The surface covered by this antibody Fv combines strands and helices of a bacterial GIY-YIG domain-containing protein with its C-terminal tail. It offers acidic side chains alongside exposed leucines and aromatic rings.

Target: MTFAHAFLMRQGYVYILTSKRNGTLYTGVTSDLSHRLYEHQNNRTPGFTTRYGVKTLVWFETYDLVTDAIAREKTIKNWPRAWKIKLIEDLNPAWDDIAHFLL

Starting Fv: VH: QVQLVQSGAEVKKPGASVKVSCKASGYTFTRFYINWMRQAPGQGLEWMGWIDADNGKATYADKFQGRVTFTLDTSISTAYMELSRLRSDDTAVYYCARSPRSTGLLQYWGQGTLVTVSS VL: DVVMTQSPLSLPVTLGQPASISCRSSQSLVSSNGKNLLHWYLQKPGQSPQLLIYLASYLNSGVPDRFSGSGSGTDFTLKISRVEAEDVGVYYCMQNLQKPYTFGQGTKLEIK

All structures and binding effects here are computed estimates, unconfirmed by experiment. Numbering runs sequentially along each chain. Binder residues are marked VH or VL, and unmarked residues are the target's. Each design is made from, and compared with, the best so far: the incumbent.

## Design 1

This design has histidine in place of VH Phe32, isoleucine in place of VH Thr103 and arginine in place of VL Lys35. The phenylalanine rests on Asp90 and Leu91, the threonine meets Phe101, and the lysine hydrogen-bonds to the backbone of His100 and Leu102. As modeled, the changes appear to impair binding severely. No reliable pose emerges to explain why.

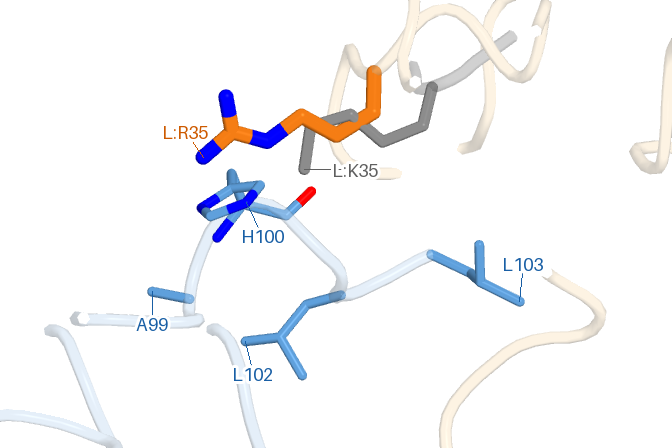
Arginine (orange) in place of VL Lys35 (gray), with target His100, Leu102 and Leu103 (blue). Only one of the repeated predictions is pictured each time, with dashes for its possible hydrogen bonds; the text goes by what most predictions agree on, which may be fewer bonds.

## Design 2

Tyrosine stands in place of VH Phe32, aspartate in place of VH Ser102 and arginine in place of VL Ser32. The serines contact Phe60 and the Leu103 backbone, respectively. Predicted binding suffers badly. The geometry is uncertain, though a charge beside nonpolar Phe60 may be costly.

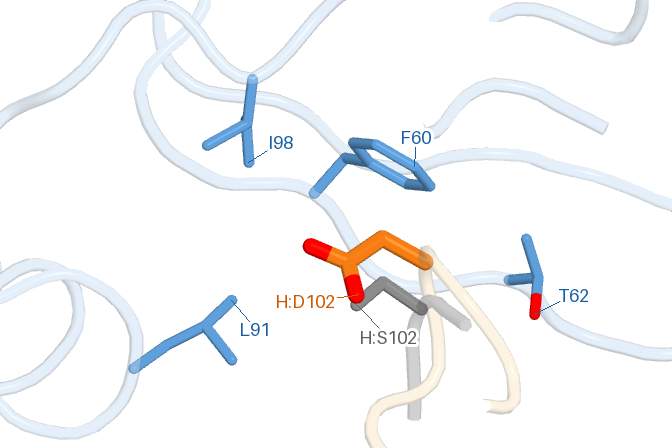
Aspartate in place of VH Ser102, with target Phe60, Thr62 and Leu91.

## Design 3

The changes are threonine in place of VH Ser102, glycine in place of VL Ser32 and tryptophan in place of VL Tyr54, a framework residue that hydrogen-bonds to His100 and lies against Phe101. In the calculation, this binder greatly underperforms the incumbent, and its contacts cannot be read with confidence.

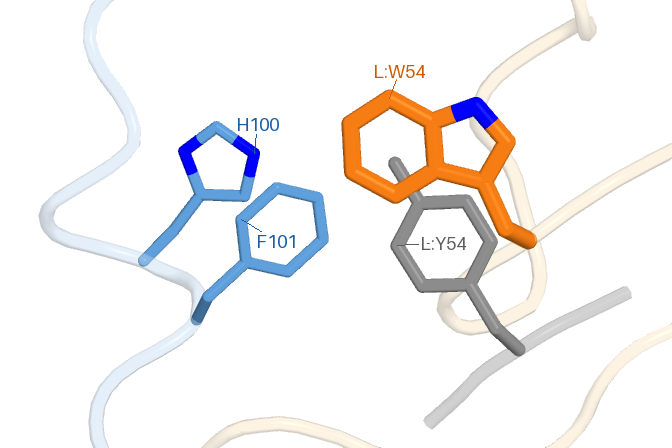
Tryptophan in place of VL Tyr54, with target His100 and Phe101.

## Design 4

Leucine goes in place of VH Tyr27, arginine in place of VH Ser102 and tyrosine in place of VL Leu37. The originals touch Asp90, Phe60 and Leu103, respectively. Affinity is expected to fall sharply. Crowding by the two larger side chains is plausible, but no dependable pose confirms it.

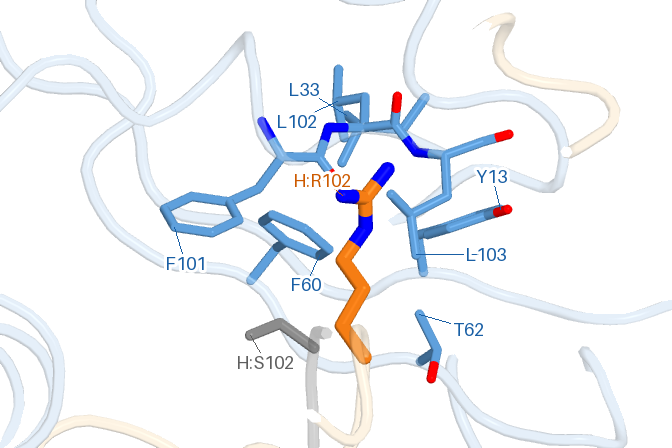
Arginine in place of VH Ser102, laid onto the incumbent's pose, with target Phe60, Thr62 and Phe101.

## Design 5

This design puts arginine in place of VH Tyr27 and isoleucine in place of VH Phe32, both at Asp90, and tyrosine in place of VH Arg101, which lies along Glu61 and Tyr63 and pairs backbones with Thr62. Given these changes, the model expects greatly diminished binding, with no settled pose to interpret.

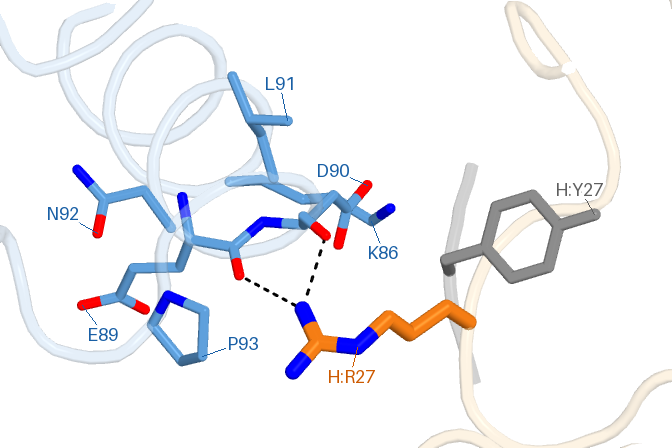
Arginine in place of VH Tyr27, with target Lys86, Glu89 and Asp90.

## Design 6

Asparagine stands in place of VH Arg31, aspartate in place of VL Ser32 and phenylalanine in place of VL Asn33. The arginine, in CDR-H1, forms a salt bridge with Glu61, hydrogen-bonds to Tyr63, touches Leu87 and lies near Arg72. Both old CDR-L1 residues hydrogen-bond to the Leu103 backbone, and VL Asn33 also to Ser34.

The modeled combination appears to enhance binding greatly, and it becomes the incumbent.

The pose shifts. VL Phe33 settles against Leu8, Ser34 and Leu102, VL Asp32 meets Met9, and VH Asn31 keeps only Leu87. VH Tyr33 and VH Trp50 now reach Phe7, VL Ser31 and VL Leu37 stop packing against Leu103, and VL Lys35 transfers a hydrogen bond from Leu102 to Leu103. Added nonpolar burial and relief of repulsion from Arg72 may outweigh the lost polar bonds, although no single change can be credited.

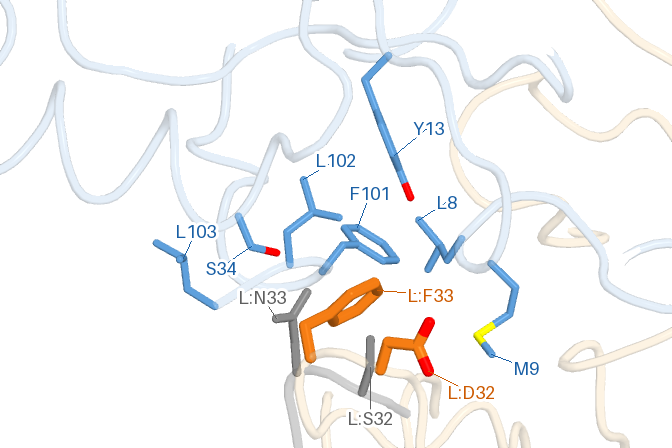
Phenylalanine in place of VL Asn33 and aspartate in place of VL Ser32, with target Leu8, Met9, Ser34 and Leu102.

## Design 7

The changes are glutamine in place of VH Tyr27, asparagine in place of VH Phe32 and alanine in place of VH Ser102. Between them, the old residues cover Asp90, Leu91 and Phe60. Computed binding suffers heavily and the pose becomes unreliable, perhaps because two packing rings are gone.

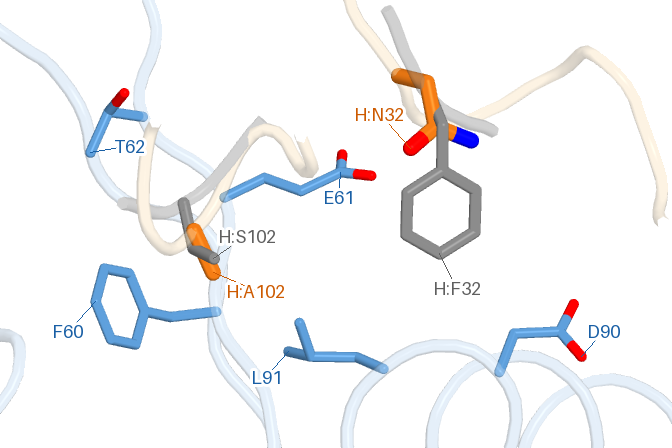
Alanine in place of VH Ser102 and asparagine in place of VH Phe32, with target Phe60, Asp90 and Leu91.

## Design 8

Aspartate goes in place of VH Asn31, which touches Leu87; glycine in place of VH Asp54, which has no steady contact; and histidine in place of VH Thr103, which meets Phe101. The binder is predicted to outperform the incumbent, and succeeds it.

VH Asp31 forms a salt bridge with Arg72, an attraction that may offset its nearness to acidic Glu61 and Asp90. VH His103 spans Phe101 and Leu91, while VH Phe32 releases Leu91. Charge pairing and broader packing are plausible reasons, but the glycine's share is unknown.

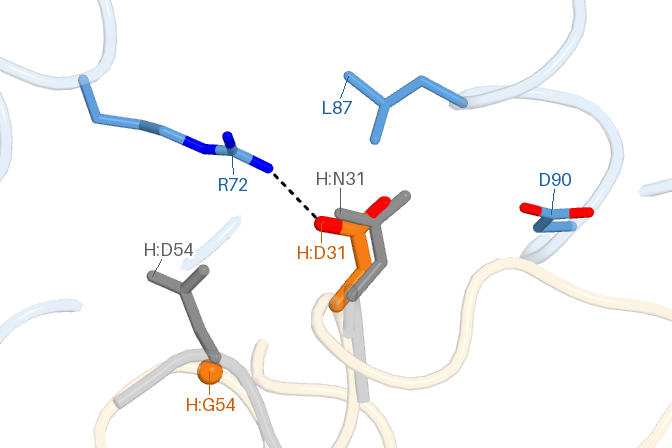
Aspartate in place of VH Asn31 and glycine in place of VH Asp54, with target Arg72, Leu87 and Asp90.

## Design 9

CDR-H1 receives histidine in place of VH Tyr27, isoleucine in place of VH Thr28 and leucine in place of VH Asp31. The threonine hydrogen-bonds to Asp90 through both backbone and side chain. Predicted affinity drops steeply. No trustworthy pose results, but hydrocarbon side chains can replace neither that hydroxyl nor the charge facing Arg72.

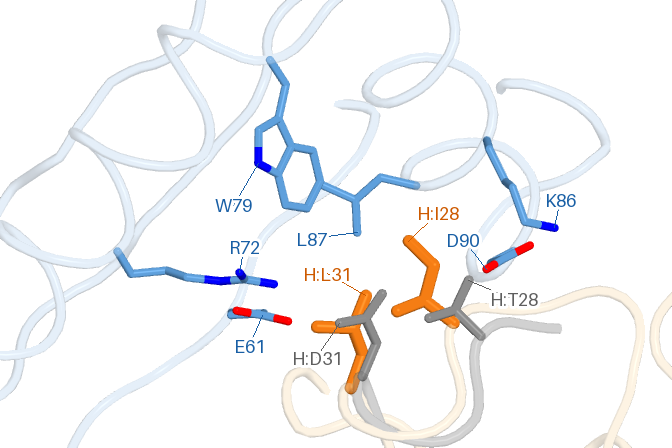
Leucine in place of VH Asp31 and isoleucine in place of VH Thr28, with target Arg72, Leu87 and Asp90.

## Design 10

Arginine stands in place of VH Asp31, the partner of Arg72; tyrosine in place of the noncontacting VH Gly54; and isoleucine in place of VH His103, on Leu91 and Phe101. Given these, the model expects much weaker binding. The pose is unresolved, so renewed repulsion from Arg72 is only a possible cause.

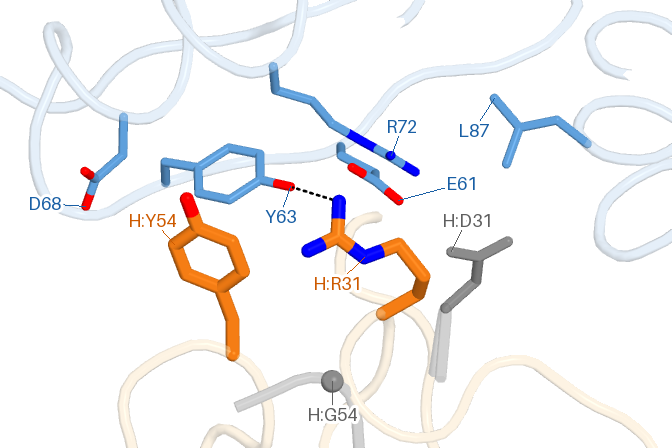
Arginine in place of VH Asp31 and tyrosine in place of VH Gly54, with target Glu61, Tyr63 and Arg72.

## Design 11

What is modeled here is asparagine in place of VH Tyr27, tyrosine in place of VH Arg98 and tyrosine in place of VL Leu55. The arginine hydrogen-bonds to the Asp90 backbone, and the leucine lies on His100 and Phe101. Binding appears severely impaired, and no credible pose shows which change matters.

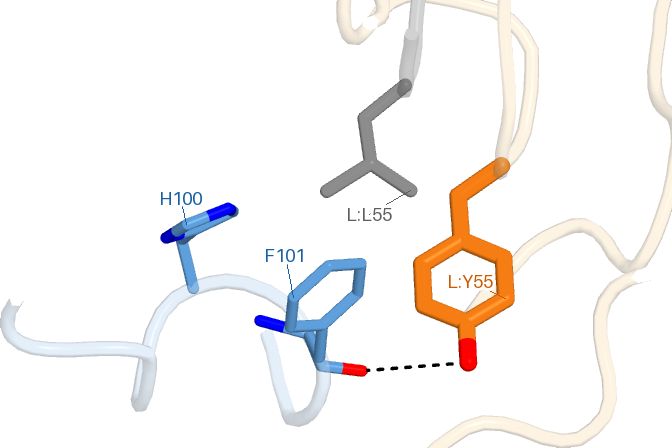
Tyrosine in place of VL Leu55, with target His100 and Phe101.

## Design 12

This design has tryptophan in place of VH Tyr27 and leucine in place of VH Arg98, both at Asp90, and phenylalanine in place of VL Tyr58, at His100. Predicted binding suffers greatly. The new contacts are uncertain, but this design and the previous one both remove the arginine's hydrogen-bond donor, a possible shared cause.

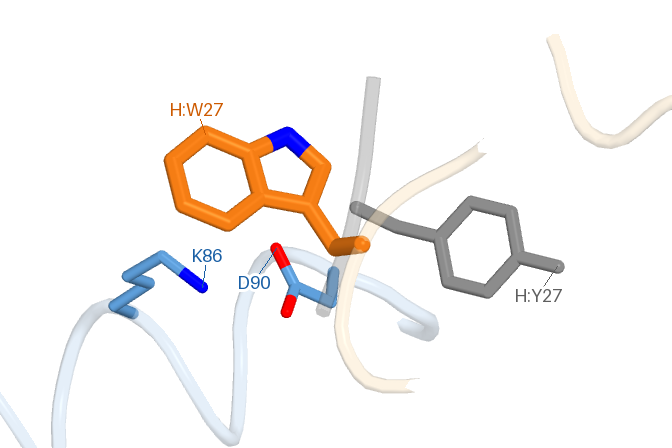
Tryptophan in place of VH Tyr27, with target Lys86 and Asp90.

## Design 13

Tyrosine goes in place of VH Gly104, aspartate in place of VL Ser31 and glutamate in place of VL Asp32. None of the old residues holds a steady contact in the incumbent. By computation, the binder outperforms the incumbent, and all three changes carry forward. VH Tyr104 only grazes Thr62, and VL Phe33 loses a contact with Tyr13, so the contacts do not explain the gain.

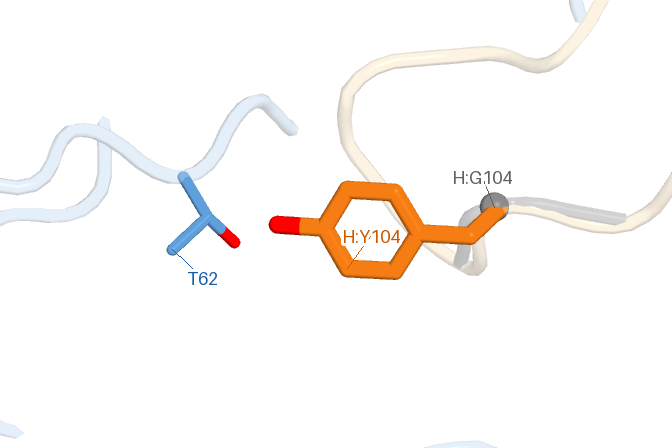
Tyrosine in place of VH Gly104, with target Thr62.

## Design 14

The changes are tyrosine in place of VH Thr28, at Asp90; isoleucine in place of VH Arg101, now salt-bridged to Glu61; and asparagine in place of VL Tyr58, at His100. Affinity is expected to decrease sharply. Lost polar bonds to the two acids may contribute, though the pose is too uncertain to tell.

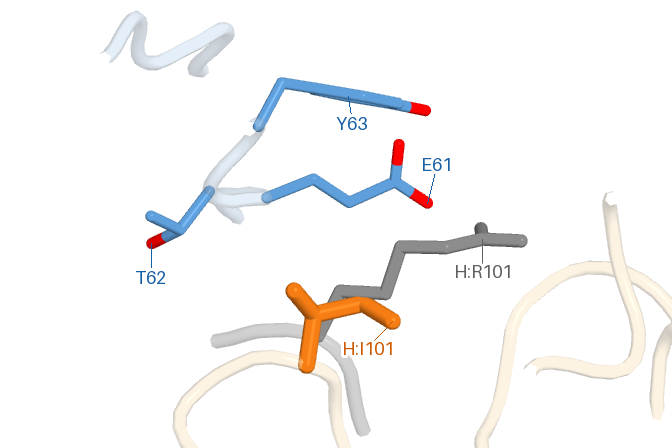
Isoleucine in place of VH Arg101, laid onto the incumbent's pose, with target Glu61, Thr62 and Tyr63.

## Design 15

Arginine stands in place of VH Asp31, isoleucine in place of VH His103 and threonine in place of VL Phe33. The aspartate pairs with Arg72, the histidine touches Phe101, and the phenylalanine covers Ser34 and Leu102. Given these changes, the model expects far poorer binding.

VH Arg31 regains Glu61, Tyr63 and Leu87 but again faces Arg72, while VH Arg101 loses its salt bridge to Glu61. VH Ile103 keeps Phe101 as VH Leu105 loses it, and VL Thr33 merely brushes Leu103. The two binder arginines may compete for one acid, and the tail is probably less well covered.

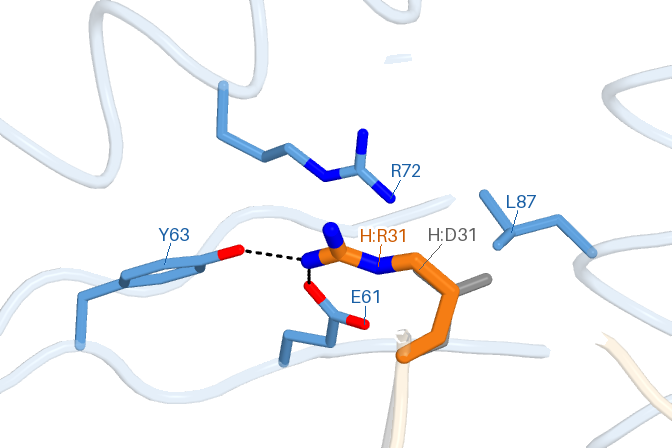
Arginine in place of VH Asp31, with target Glu61, Tyr63, Arg72 and Leu87.

## Design 16

This design puts lysine in place of VH Thr28, at Asp90, with valine in place of VH His103 and tryptophan in place of VL Tyr54, both at Phe101. As modeled, it appears to impair binding greatly. No firm pose is found, but losing the hydroxyls that bond to Asp90 and His100 could matter.

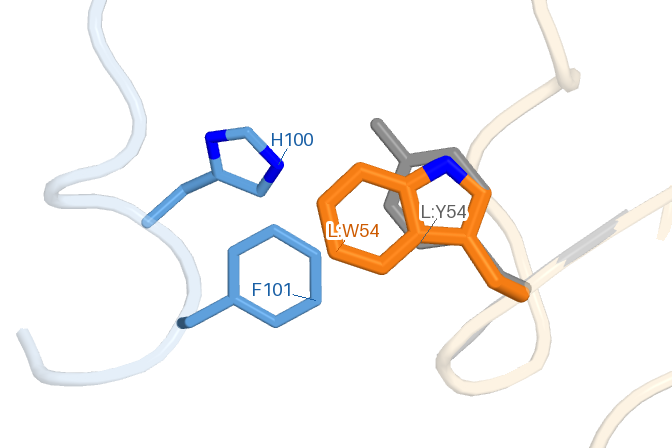
Tryptophan in place of VL Tyr54, laid onto the incumbent's pose, with target His100 and Phe101.

## Design 17

Asparagine goes in place of VH Tyr104, which grazes Thr62; lysine in place of VL Phe33, on Ser34 and Leu102; and leucine in place of the noncontacting VL Asn60. Predicted binding suffers. VL Lys33 only skims the ring's former partners, and the other two make no steady contact, so weaker packing is a likely contributor.

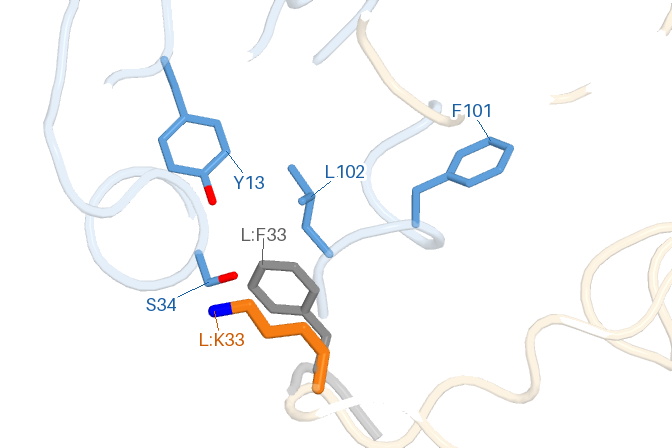
Lysine in place of VL Phe33, with target Tyr13, Ser34 and Leu102.

## What the predictions favor

Design 13 is the best overall and is predicted to bind far better than the starting Fv. It carries VH Asp31, VH Gly54, VH His103, VH Tyr104, VL Asp31, VL Glu32 and VL Phe33.

Final Fv: VH: QVQLVQSGAEVKKPGASVKVSCKASGYTFTDFYINWMRQAPGQGLEWMGWIDAGNGKATYADKFQGRVTFTLDTSISTAYMELSRLRSDDTAVYYCARSPRSHYLLQYWGQGTLVTVSS VL: DVVMTQSPLSLPVTLGQPASISCRSSQSLVDEFGKNLLHWYLQKPGQSPQLLIYLASYLNSGVPDRFSGSGSGTDFTLKISRVEAEDVGVYYCMQNLQKPYTFGQGTKLEIK

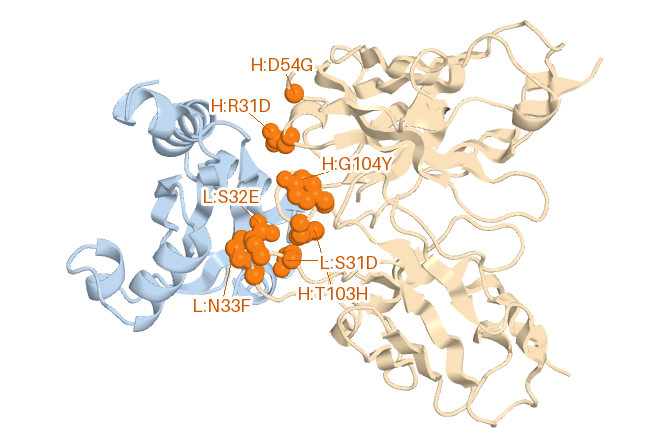
The final complex, with the target pale blue, the binder pale orange and side chains that differ from the start as orange spheres.

Because changes always come in threes, preferences at single positions remain inferences. Around helical Asp90, the predictions favor keeping the rings of VH Tyr27 and VH Phe32 and the hydrogen-bond donors VH Thr28 and VH Arg98. Along the strand, they favor small VH Ser102 against Phe60 and VH Arg101 at Glu61 and Thr62, with acidic VH Asp31 answering nearby Arg72.

At the tail, they favor an aromatic ring at VL position 33 over Leu102, with VH His103, VH Leu105 and VL Leu55 around Phe101. VL Tyr54 and VL Tyr58 hold His100, and VL Lys35 donates hydrogen bonds to the backbone.

The changes to avoid are arginine at VH position 31, branched aliphatic residues at VH position 103, tryptophan at VL position 54 and small or charged residues at VL position 33. Every design that alters VH Tyr27, VH Thr28, VH Phe32, VH Arg98, VH Arg101 or VH Ser102 is predicted to bind far worse.